# Mutations at a Nanobody Interface with a BON Domain-Containing Protein

The target is a BON domain-containing protein from Paraglaciecola.

Target sequence: MGCNKPSEALNVLIPTSSKSSSVPDSEVSQKVQIAFLSIPGFEAFDIDVVSRKGDVRISGVVDSQSQIDAALKLAREIDGAHTINNQLTVKQ

Starting nanobody, numbered sequentially from its first residue: QVQLVESGGGLVQAGGSLRLACIASGRTSSINAMAWFRQAPGKEREFVAAIRLSSGSTYYGESVKGRFTISRDNAKNTVYLQMNRLKPEDTAVYFCAALVGYNFGFSKESNYEFWGQGTQVTVSS

Every structure and every binding outcome described here comes from a computer model's prediction; none has been measured in the laboratory.

## 1. Y102H + N103S + F104S

The template here is the starting nanobody, and all three mutations fall in its CDR3. Tyr102 packs against the target's Gln33. Asn103 packs on Leu37, and its backbone hydrogen-bonds to Gln33. Phe104 makes the same kind of backbone bond to Gln33 and lays its ring against Gln33, Phe36, Leu37, Phe42, Glu43, Phe45 and Ile47.

Assess whether the triple mutant is likely to gain or lose affinity for the target.

Prediction: Likely to lose affinity, and by a wide margin. The model finds no dependable placement for the mutant, so no replacement contacts can be read. One plausible reason is that serine, small and polar, offers little to the greasy target residues that Phe104 covers, though the three mutations are not separated. The template is unchanged.

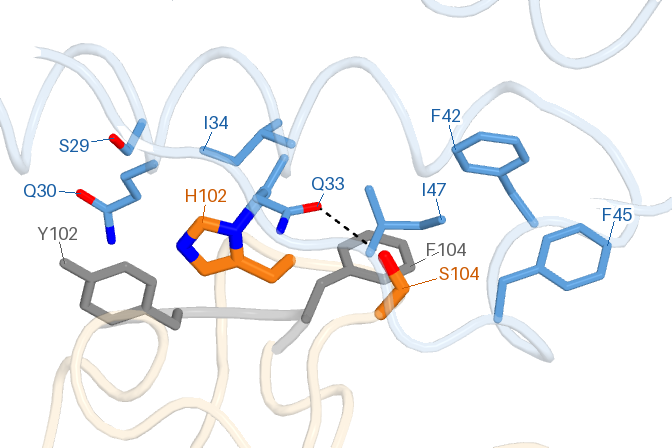
Close-up of Y102H and F104S, with the old side chains gray, the new ones orange and target residues, including Gln30, Gln33, Phe42 and Ile47, blue. Each close-up shows one of several predicted models, with close polar atoms joined by dashes; the text goes by what most predictions agree on, which may be fewer bonds.

## 2. F104Y

Phe104 of the CDR3 has its ring against Gln33, Phe36, Leu37, Phe42, Glu43, Phe45 and Ile47 of the target, while its backbone hydrogen-bonds to Gln33.

True or false: the F104Y mutant binds the target less tightly than the template does.

Prediction: False; it is expected to bind more tightly. Tyr104 keeps every contact Phe104 made, and its side chain adds a hydrogen bond to the backbone of Phe42. That extra polar contact, gained without giving up the aromatic ring, probably accounts for the improvement. This mutant becomes the template.

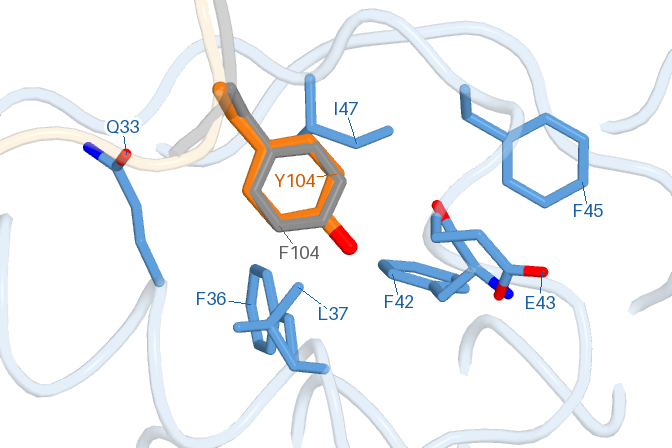
Close-up of F104Y, with target residues Gln33, Phe36, Leu37, Phe42, Glu43, Phe45 and Ile47.

## 3. F106V

Phe106, also in the CDR3, packs against the target's Asp46 and hydrogen-bonds to it through its backbone.

Will F106V let the binder engage the target more strongly?

Prediction: No, far less strongly. The model gives no trustworthy pose, so what Val106 would touch is unknown. Valine is smaller than phenylalanine and lacks its ring, which may leave this loop poorly supported while the rest of the template stays as it is. Tyr104 remains in place, and so does Phe106.

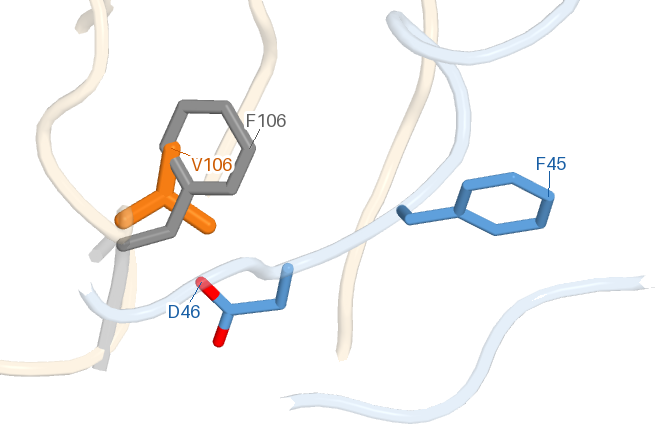
Close-up of F106V laid onto the earlier design's pose, with target residues Phe45 and Asp46.

## 4. S55R + G105W + F106Y

Ser55 sits in the CDR2 and only grazes the target's Glu43. Gly105, in the CDR3, is held by backbone hydrogen bonds to Asp46 and Ile47. Its neighbor Phe106 packs on Asp46 and bonds to it through the backbone.

Suppose these three mutations were introduced into the template together. What would happen to its binding?

Prediction: It would probably weaken severely. The modelled complex is too uncertain to show any new contacts. Tryptophan is far bulkier than glycine and may crowd a spot where the backbone runs close to the target, but this mutant cannot say which mutation does the damage. The template stands.

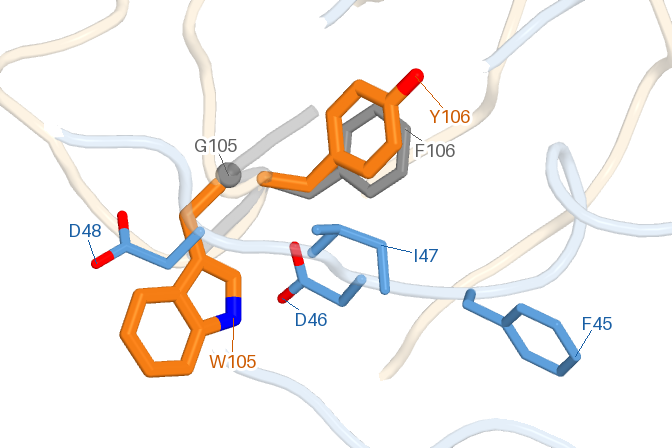
Close-up of G105W and F106Y laid onto the earlier design's pose, with target residues Phe45, Asp46, Ile47 and Asp48.

## 5. Y102P + Y104R + S107R

These are three more CDR3 positions. Tyr102 packs on the target's Gln30 and Gln33. Tyr104 covers Gln33, Phe36, Leu37, Phe42, Glu43, Phe45 and Ile47, with a backbone bond to Gln33 and a side-chain bond to the backbone of Phe42. Ser107 has only slight contact with Asp46.

Assess whether this mutant is likely to gain or lose affinity.

Prediction: Likely to lose affinity, by a large amount. No reliable binding pose emerges. A charged arginine at position 104 would suit the surrounding phenylalanines and leucine poorly, which may contribute, but the effects of the three mutations remain tangled. The template is kept.

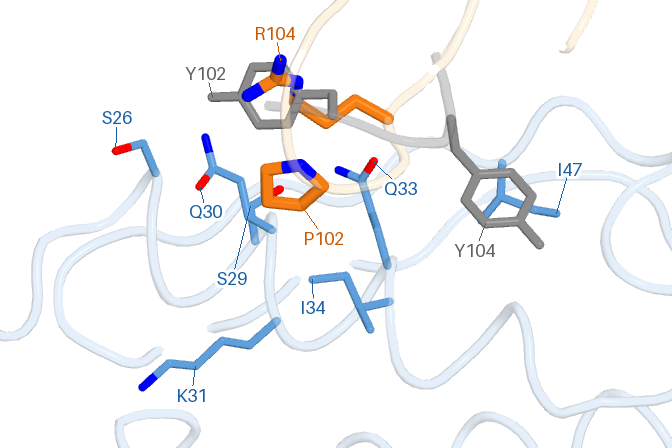
Close-up of Y102P and Y104R laid onto the earlier design's pose, with target residues including Gln30, Gln33, Ile34 and Ile47.

## 6. Y102E

Here Tyr102 changes alone. In the template its side chain rests on Gln30 and Gln33, both on a target helix.

True or false: the Y102E mutant binds the target less tightly than the template does.

Prediction: True; it is expected to bind much less tightly. The model cannot place the mutant with any certainty, so Glu102 has no contacts to report. Swapping an aromatic side chain for a negatively charged one likely removes useful packing against the two glutamines. Tyr102 stays in the template.

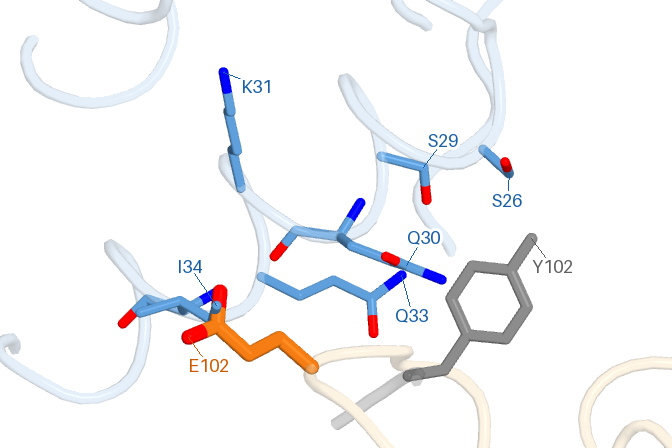
Close-up of Y102E laid onto the earlier design's pose, with target residues including Gln30, Lys31, Gln33 and Ile34.

## 7. Y102I

The same tyrosine, still packed on the target's Gln30 and Gln33, is now exchanged for a nonpolar side chain without a ring.

Will Y102I let the binder engage the target more strongly?

Prediction: No, far less strongly. Once more the model fails to settle on a pose. Isoleucine is greasy but smaller than tyrosine, so it may not fill the same space while Tyr104 and Phe106 are its neighbors. The template does not change.

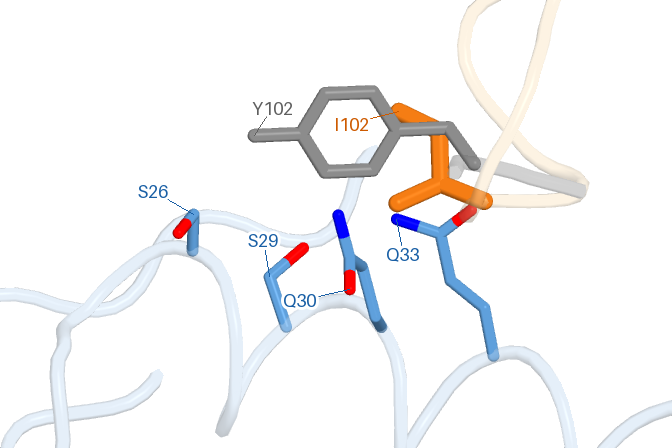
Close-up of Y102I laid onto the earlier design's pose, with target residues Ser26, Ser29, Gln30 and Gln33.

## 8. Y102I + Y104F + F106V

Three CDR3 residues change at once. Tyr102 packs on Gln30 and Gln33. Tyr104 spans the patch from Gln33 to Ile47 and bonds to the backbone of Phe42 through its side chain. Phe106 packs on Asp46 and also bonds to it through the backbone.

Suppose all three were introduced into the template. What would happen to its binding?

Prediction: It would likely improve. Ile102 packs on Gln33 and Leu37, and its backbone bonds to Gln30. Phe104 loses the bond to Phe42 and the packing on Phe45, but pairs backbone to backbone with Ile47. Val106 keeps both contacts with Asp46. Elsewhere, Arg52 gains a side-chain bond to the backbone of Phe45 and Ser107 gains hydrogen bonds to Asp46, while Asn103 loses its contacts with Gln33 and Leu37 and Gly105 its bond to Asp46.

Y102I and F106V each fared far worse alone, and Y104F merely reverses an earlier gain. The benefit therefore seems to belong to the combination, perhaps because the smaller side chains let the loop resettle. This triple mutant is the new template.

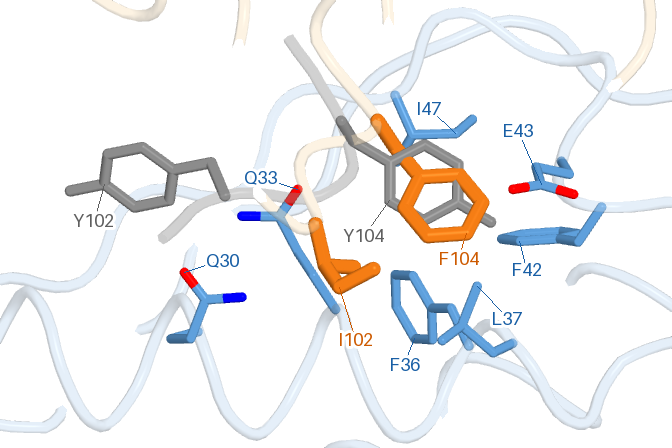
Close-up of Y102I and Y104F, with target residues Gln30, Gln33, Phe36, Leu37, Phe42, Glu43 and Ile47.

## 9. L99G

Leu99 lies at the start of the CDR3 and has no lasting contact with the target.

Assess whether the L99G mutant is likely to gain or lose affinity.

Prediction: Likely to lose affinity, and heavily. The model offers no firm pose, and Gly99 has no contacts to describe. Since Leu99 did not touch the target, lost contacts at this position cannot explain the result. Glycine has no side chain and is more flexible, so the loop may hold its shape less well. Leu99 is retained.

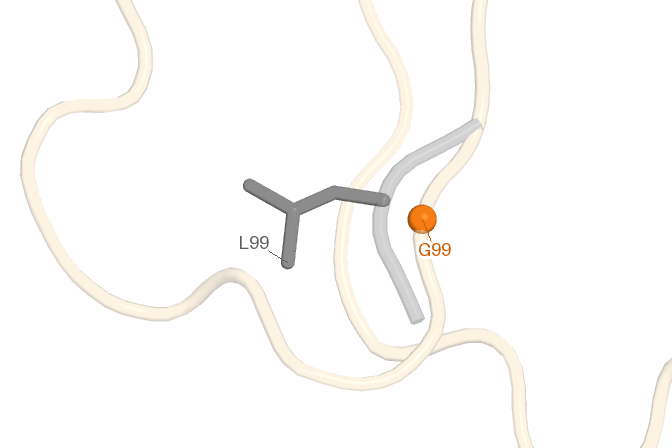
Close-up of L99G laid onto the earlier design's pose, with no target residue close enough to be drawn.

## 10. G105Y

Gly105 of the CDR3 pairs backbone to backbone with the target's Ile47.

True or false: the G105Y mutant binds the target less tightly than the template does.

Prediction: True; the modelled binding is much weaker. No pose is clear enough to reveal what Tyr105 touches. Because this mutation is tested alone, the loss can be assigned to it: a large side chain probably crowds a place where glycine lets the two backbones meet. The template keeps its glycine.

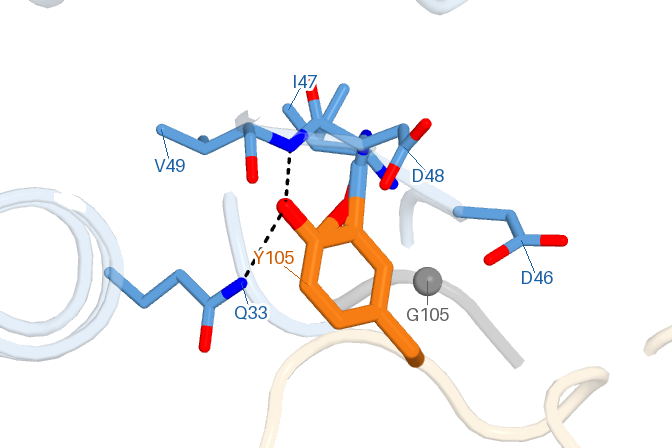
Close-up of G105Y, with target residues Gln33, Asp46, Ile47, Asp48 and Val49.

## 11. I102Q

Ile102 packs on the target's Gln33 and Leu37, and its backbone hydrogen-bonds to Gln30.

Will I102Q let the binder engage the target more strongly?

Prediction: No, far less strongly. This time there are contacts to compare. Gln102 forms a hydrogen bond to Gln33 but gives up the packing and the bond to Gln30. Asn103 regains its backbone bond to Gln33 and its packing on Leu37, while Phe104 loses its backbone pairing with Ile47. A polar side chain probably makes a poor substitute for nonpolar packing beside Leu37. Ile102 stays.

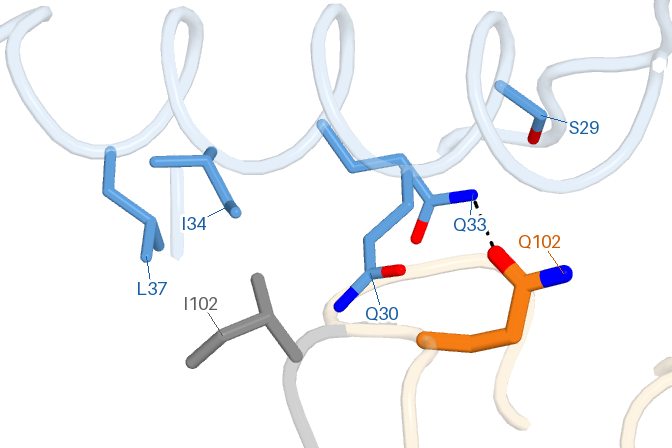
Close-up of I102Q, with target residues Ser29, Gln30, Gln33, Ile34 and Leu37.

## 12. R52Y + Y59F + I102M

Two of these residues belong to the CDR2. Arg52 packs on Glu43, and its side chain bonds to the backbones of Glu43 and Phe45. Tyr59 bonds to the backbone of Glu43 through its side chain and packs on Ala44 and Phe45. In the CDR3, Ile102 has the contacts described in the previous question.

Suppose all three mutations were introduced into the template. What would happen to its binding?

Prediction: It would probably weaken greatly. The predicted pose is too doubtful to yield contacts. Losing arginine's positive charge beside the acidic Glu43 may be part of the cause, though nothing here isolates it. The template is untouched.

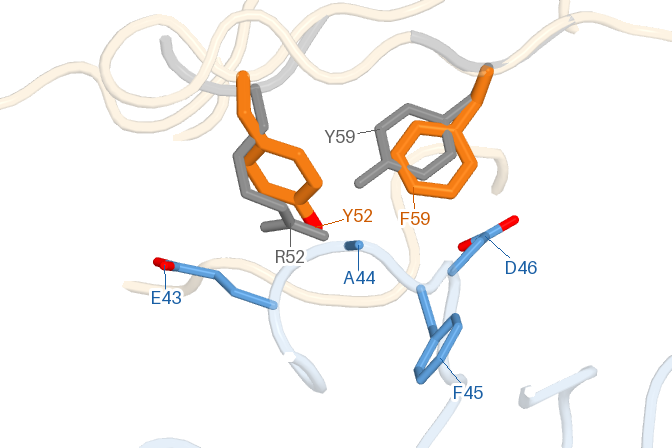
Close-up of R52Y and Y59F laid onto the earlier design's pose, with target residues Glu43, Ala44, Phe45 and Asp46.

## 13. Y59L + F104W + G105N

Tyr59 bonds to the backbone of Glu43 and packs on Ala44 and Phe45. Phe104 packs on Gln33, Phe36, Leu37, Phe42, Glu43 and Ile47, with backbone bonds to Gln33 and Ile47. Gly105 pairs with Ile47 through its backbone.

Assess whether this mutant is likely to gain or lose affinity.

Prediction: Likely to lose affinity, again by a large margin. The model reaches no convincing arrangement. Both CDR3 replacements are larger than the residues they displace and may not fit so close to the target, but the share of each mutation is unknown. The template holds.

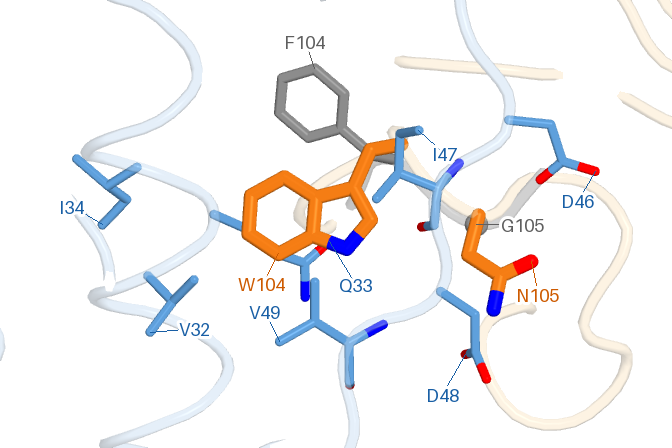
Close-up of F104W and G105N laid onto the earlier design's pose, with target residues including Gln33, Asp46, Ile47 and Asp48.

## 14. Y59W

Tyr59 of the CDR2 packs on the target's Ala44 and Phe45, and its side chain hydrogen-bonds to the backbone of Glu43.

True or false: the Y59W mutant binds the target less tightly than the template does.

Prediction: False; it is expected to bind more tightly. Trp59 gives up the bond to Glu43 but packs on Ala44, Phe45 and now Asp46. The larger aromatic surface probably more than repays the lost hydrogen bond. The mutant becomes the template, so Trp59 joins Ile102, Phe104 and Val106.

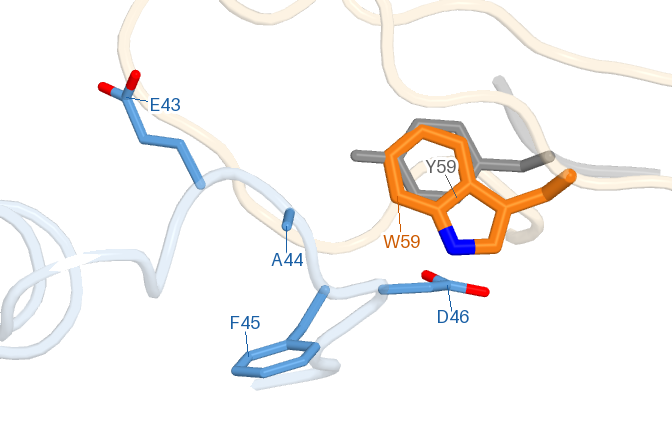
Close-up of Y59W, with target residues Glu43, Ala44, Phe45 and Asp46.

## 15. F104L

Phe104 still packs on Gln33, Phe36, Leu37, Phe42, Glu43 and Ile47, and its backbone bonds to Gln33 and Ile47.

Will F104L let the binder engage the target more strongly?

Prediction: No, far less strongly. The binder moves to a different pose in which Leu104 has no lasting contact with the target, and Ile102 loses its backbone bond to Gln30. Leucine is nonpolar too, so greasiness alone seems insufficient; the flat aromatic ring probably matters. Phe104 is kept.

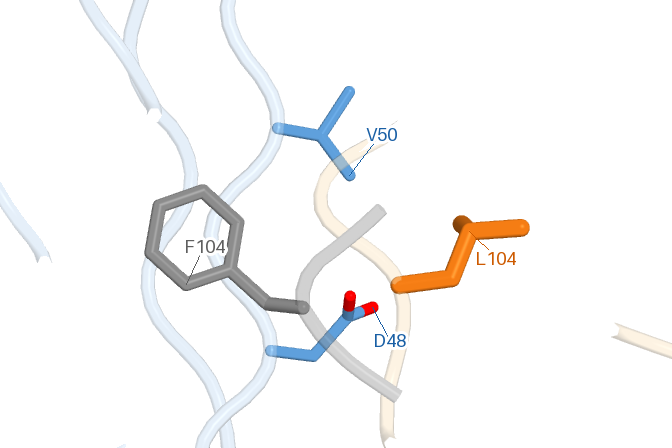
Close-up of F104L with the old binder laid onto the new pose, and target residues Asp48 and Val50.

## 16. S55L + S57K + G105Y

In the CDR2, Ser55 brushes against Glu43, and Ser57 has similarly light contact with Glu43 and Ala44. Gly105 in the CDR3 pairs backbone to backbone with Ile47.

Suppose these three mutations were introduced into the template. What would happen to its binding?

Prediction: It would probably weaken sharply, even though new contacts appear. Leu55 packs on Glu43, Lys57 on Ala44, and Tyr105 on Asp46, Ile47 and Asp48 while keeping its backbone pairing. In exchange, Arg52 loses its bond to the backbone of Phe45, Val106 its packing on Asp46, and Ser107 its backbone bond to Asp46. The contacts do not fully explain so large a drop, though bulk at position 105 may again disturb its surroundings. The template remains.

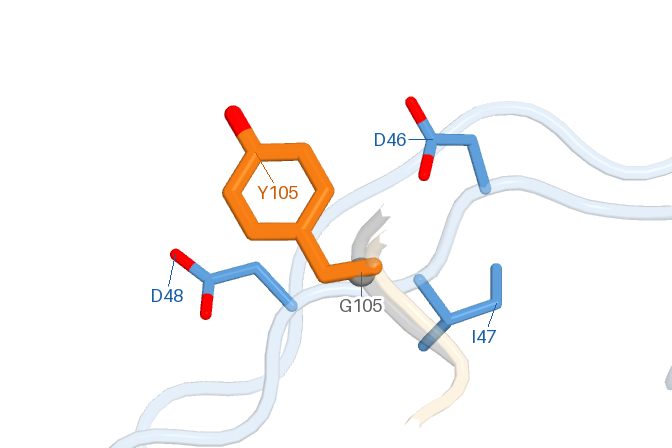
Close-up of G105Y, with target residues Asp46, Ile47 and Asp48.

## 17. R52Y + S57T + S107Y

Arg52 packs on Glu43 and bonds to the backbones of Glu43 and Phe45. Ser57 lightly touches Glu43 and Ala44. Ser107, in the CDR3, hydrogen-bonds to Asp46 through both its backbone and its side chain.

Assess whether this mutant is likely to gain or lose affinity.

Prediction: Likely to lose affinity, by a wide margin. No solid pose is found. Removing the positive charge next to Glu43 may hurt, as may placing a bulky tyrosine where a small serine meets Asp46, but the mutations are not tested apart. The template is unchanged.

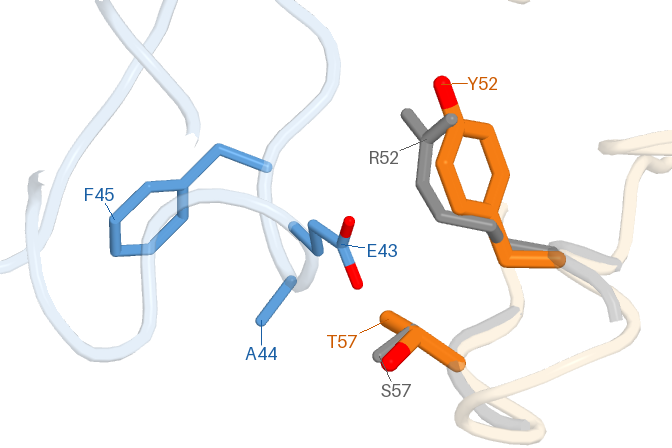
Close-up of R52Y and S57T laid onto the earlier design's pose, with target residues Glu43, Ala44 and Phe45.

## The best design

The overall best is the Y59W mutant. It differs from the starting nanobody by Y59W, Y102I and F106V, with position 104 back to phenylalanine, and is predicted to bind far better than the start.

Final sequence: QVQLVESGGGLVQAGGSLRLACIASGRTSSINAMAWFRQAPGKEREFVAAIRLSSGSTWYGESVKGRFTISRDNAKNTVYLQMNRLKPEDTAVYFCAALVGINFGVSKESNYEFWGQGTQVTVSS

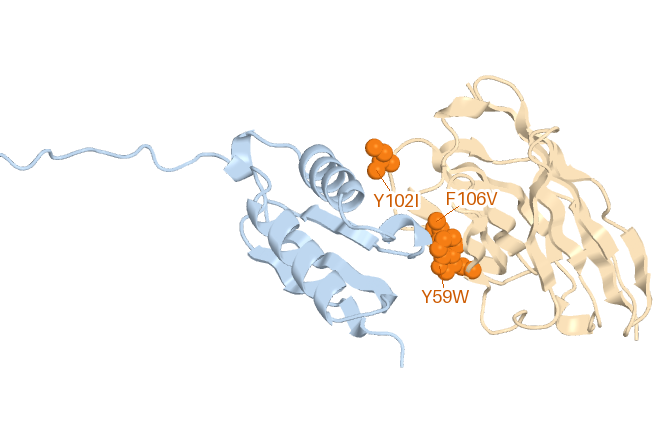
The whole final complex, with the target pale blue, the binder pale orange and the side chains that differ from the start shown as orange spheres.

## What this target wants from a binder

The predictions favor an aromatic anchor at position 104, set among the target's Gln33, Phe36, Leu37, Phe42 and Ile47. Phenylalanine and tyrosine both serve, depending on their neighbors. Leucine alone fails, and serine, arginine and tryptophan appear only in losing combinations.

Position 102 favors isoleucine once Phe104 and Val106 accompany it, packing near Gln33, Ile34 and Leu37. The same isoleucine fails beside Tyr104 and Phe106, so these CDR3 residues are best chosen together. Glutamate and glutamine each fail alone at 102, in different templates.

Position 105 is best left as glycine, close to Ile47: tyrosine fails alone, and no larger residue tried there succeeds. Leu99 also deserves keeping, despite touching nothing on the target.

In the CDR2, position 59 favors a broad aromatic side chain, with tryptophan best, over Ala44, Phe45 and Asp46. Arg52 suits acidic Glu43, and both mutants that replace it lose badly, though always alongside other mutations. Small Ser107 beside Asp46 looks worth keeping, with the same doubt. Lys108, near Asp48, is never varied, so its value is only suggested by its charge.

The things to avoid are bulk at 105, charge or polarity in place of the nonpolar contacts at 102 and 104, and judging a CDR3 mutation without regard to its neighbors.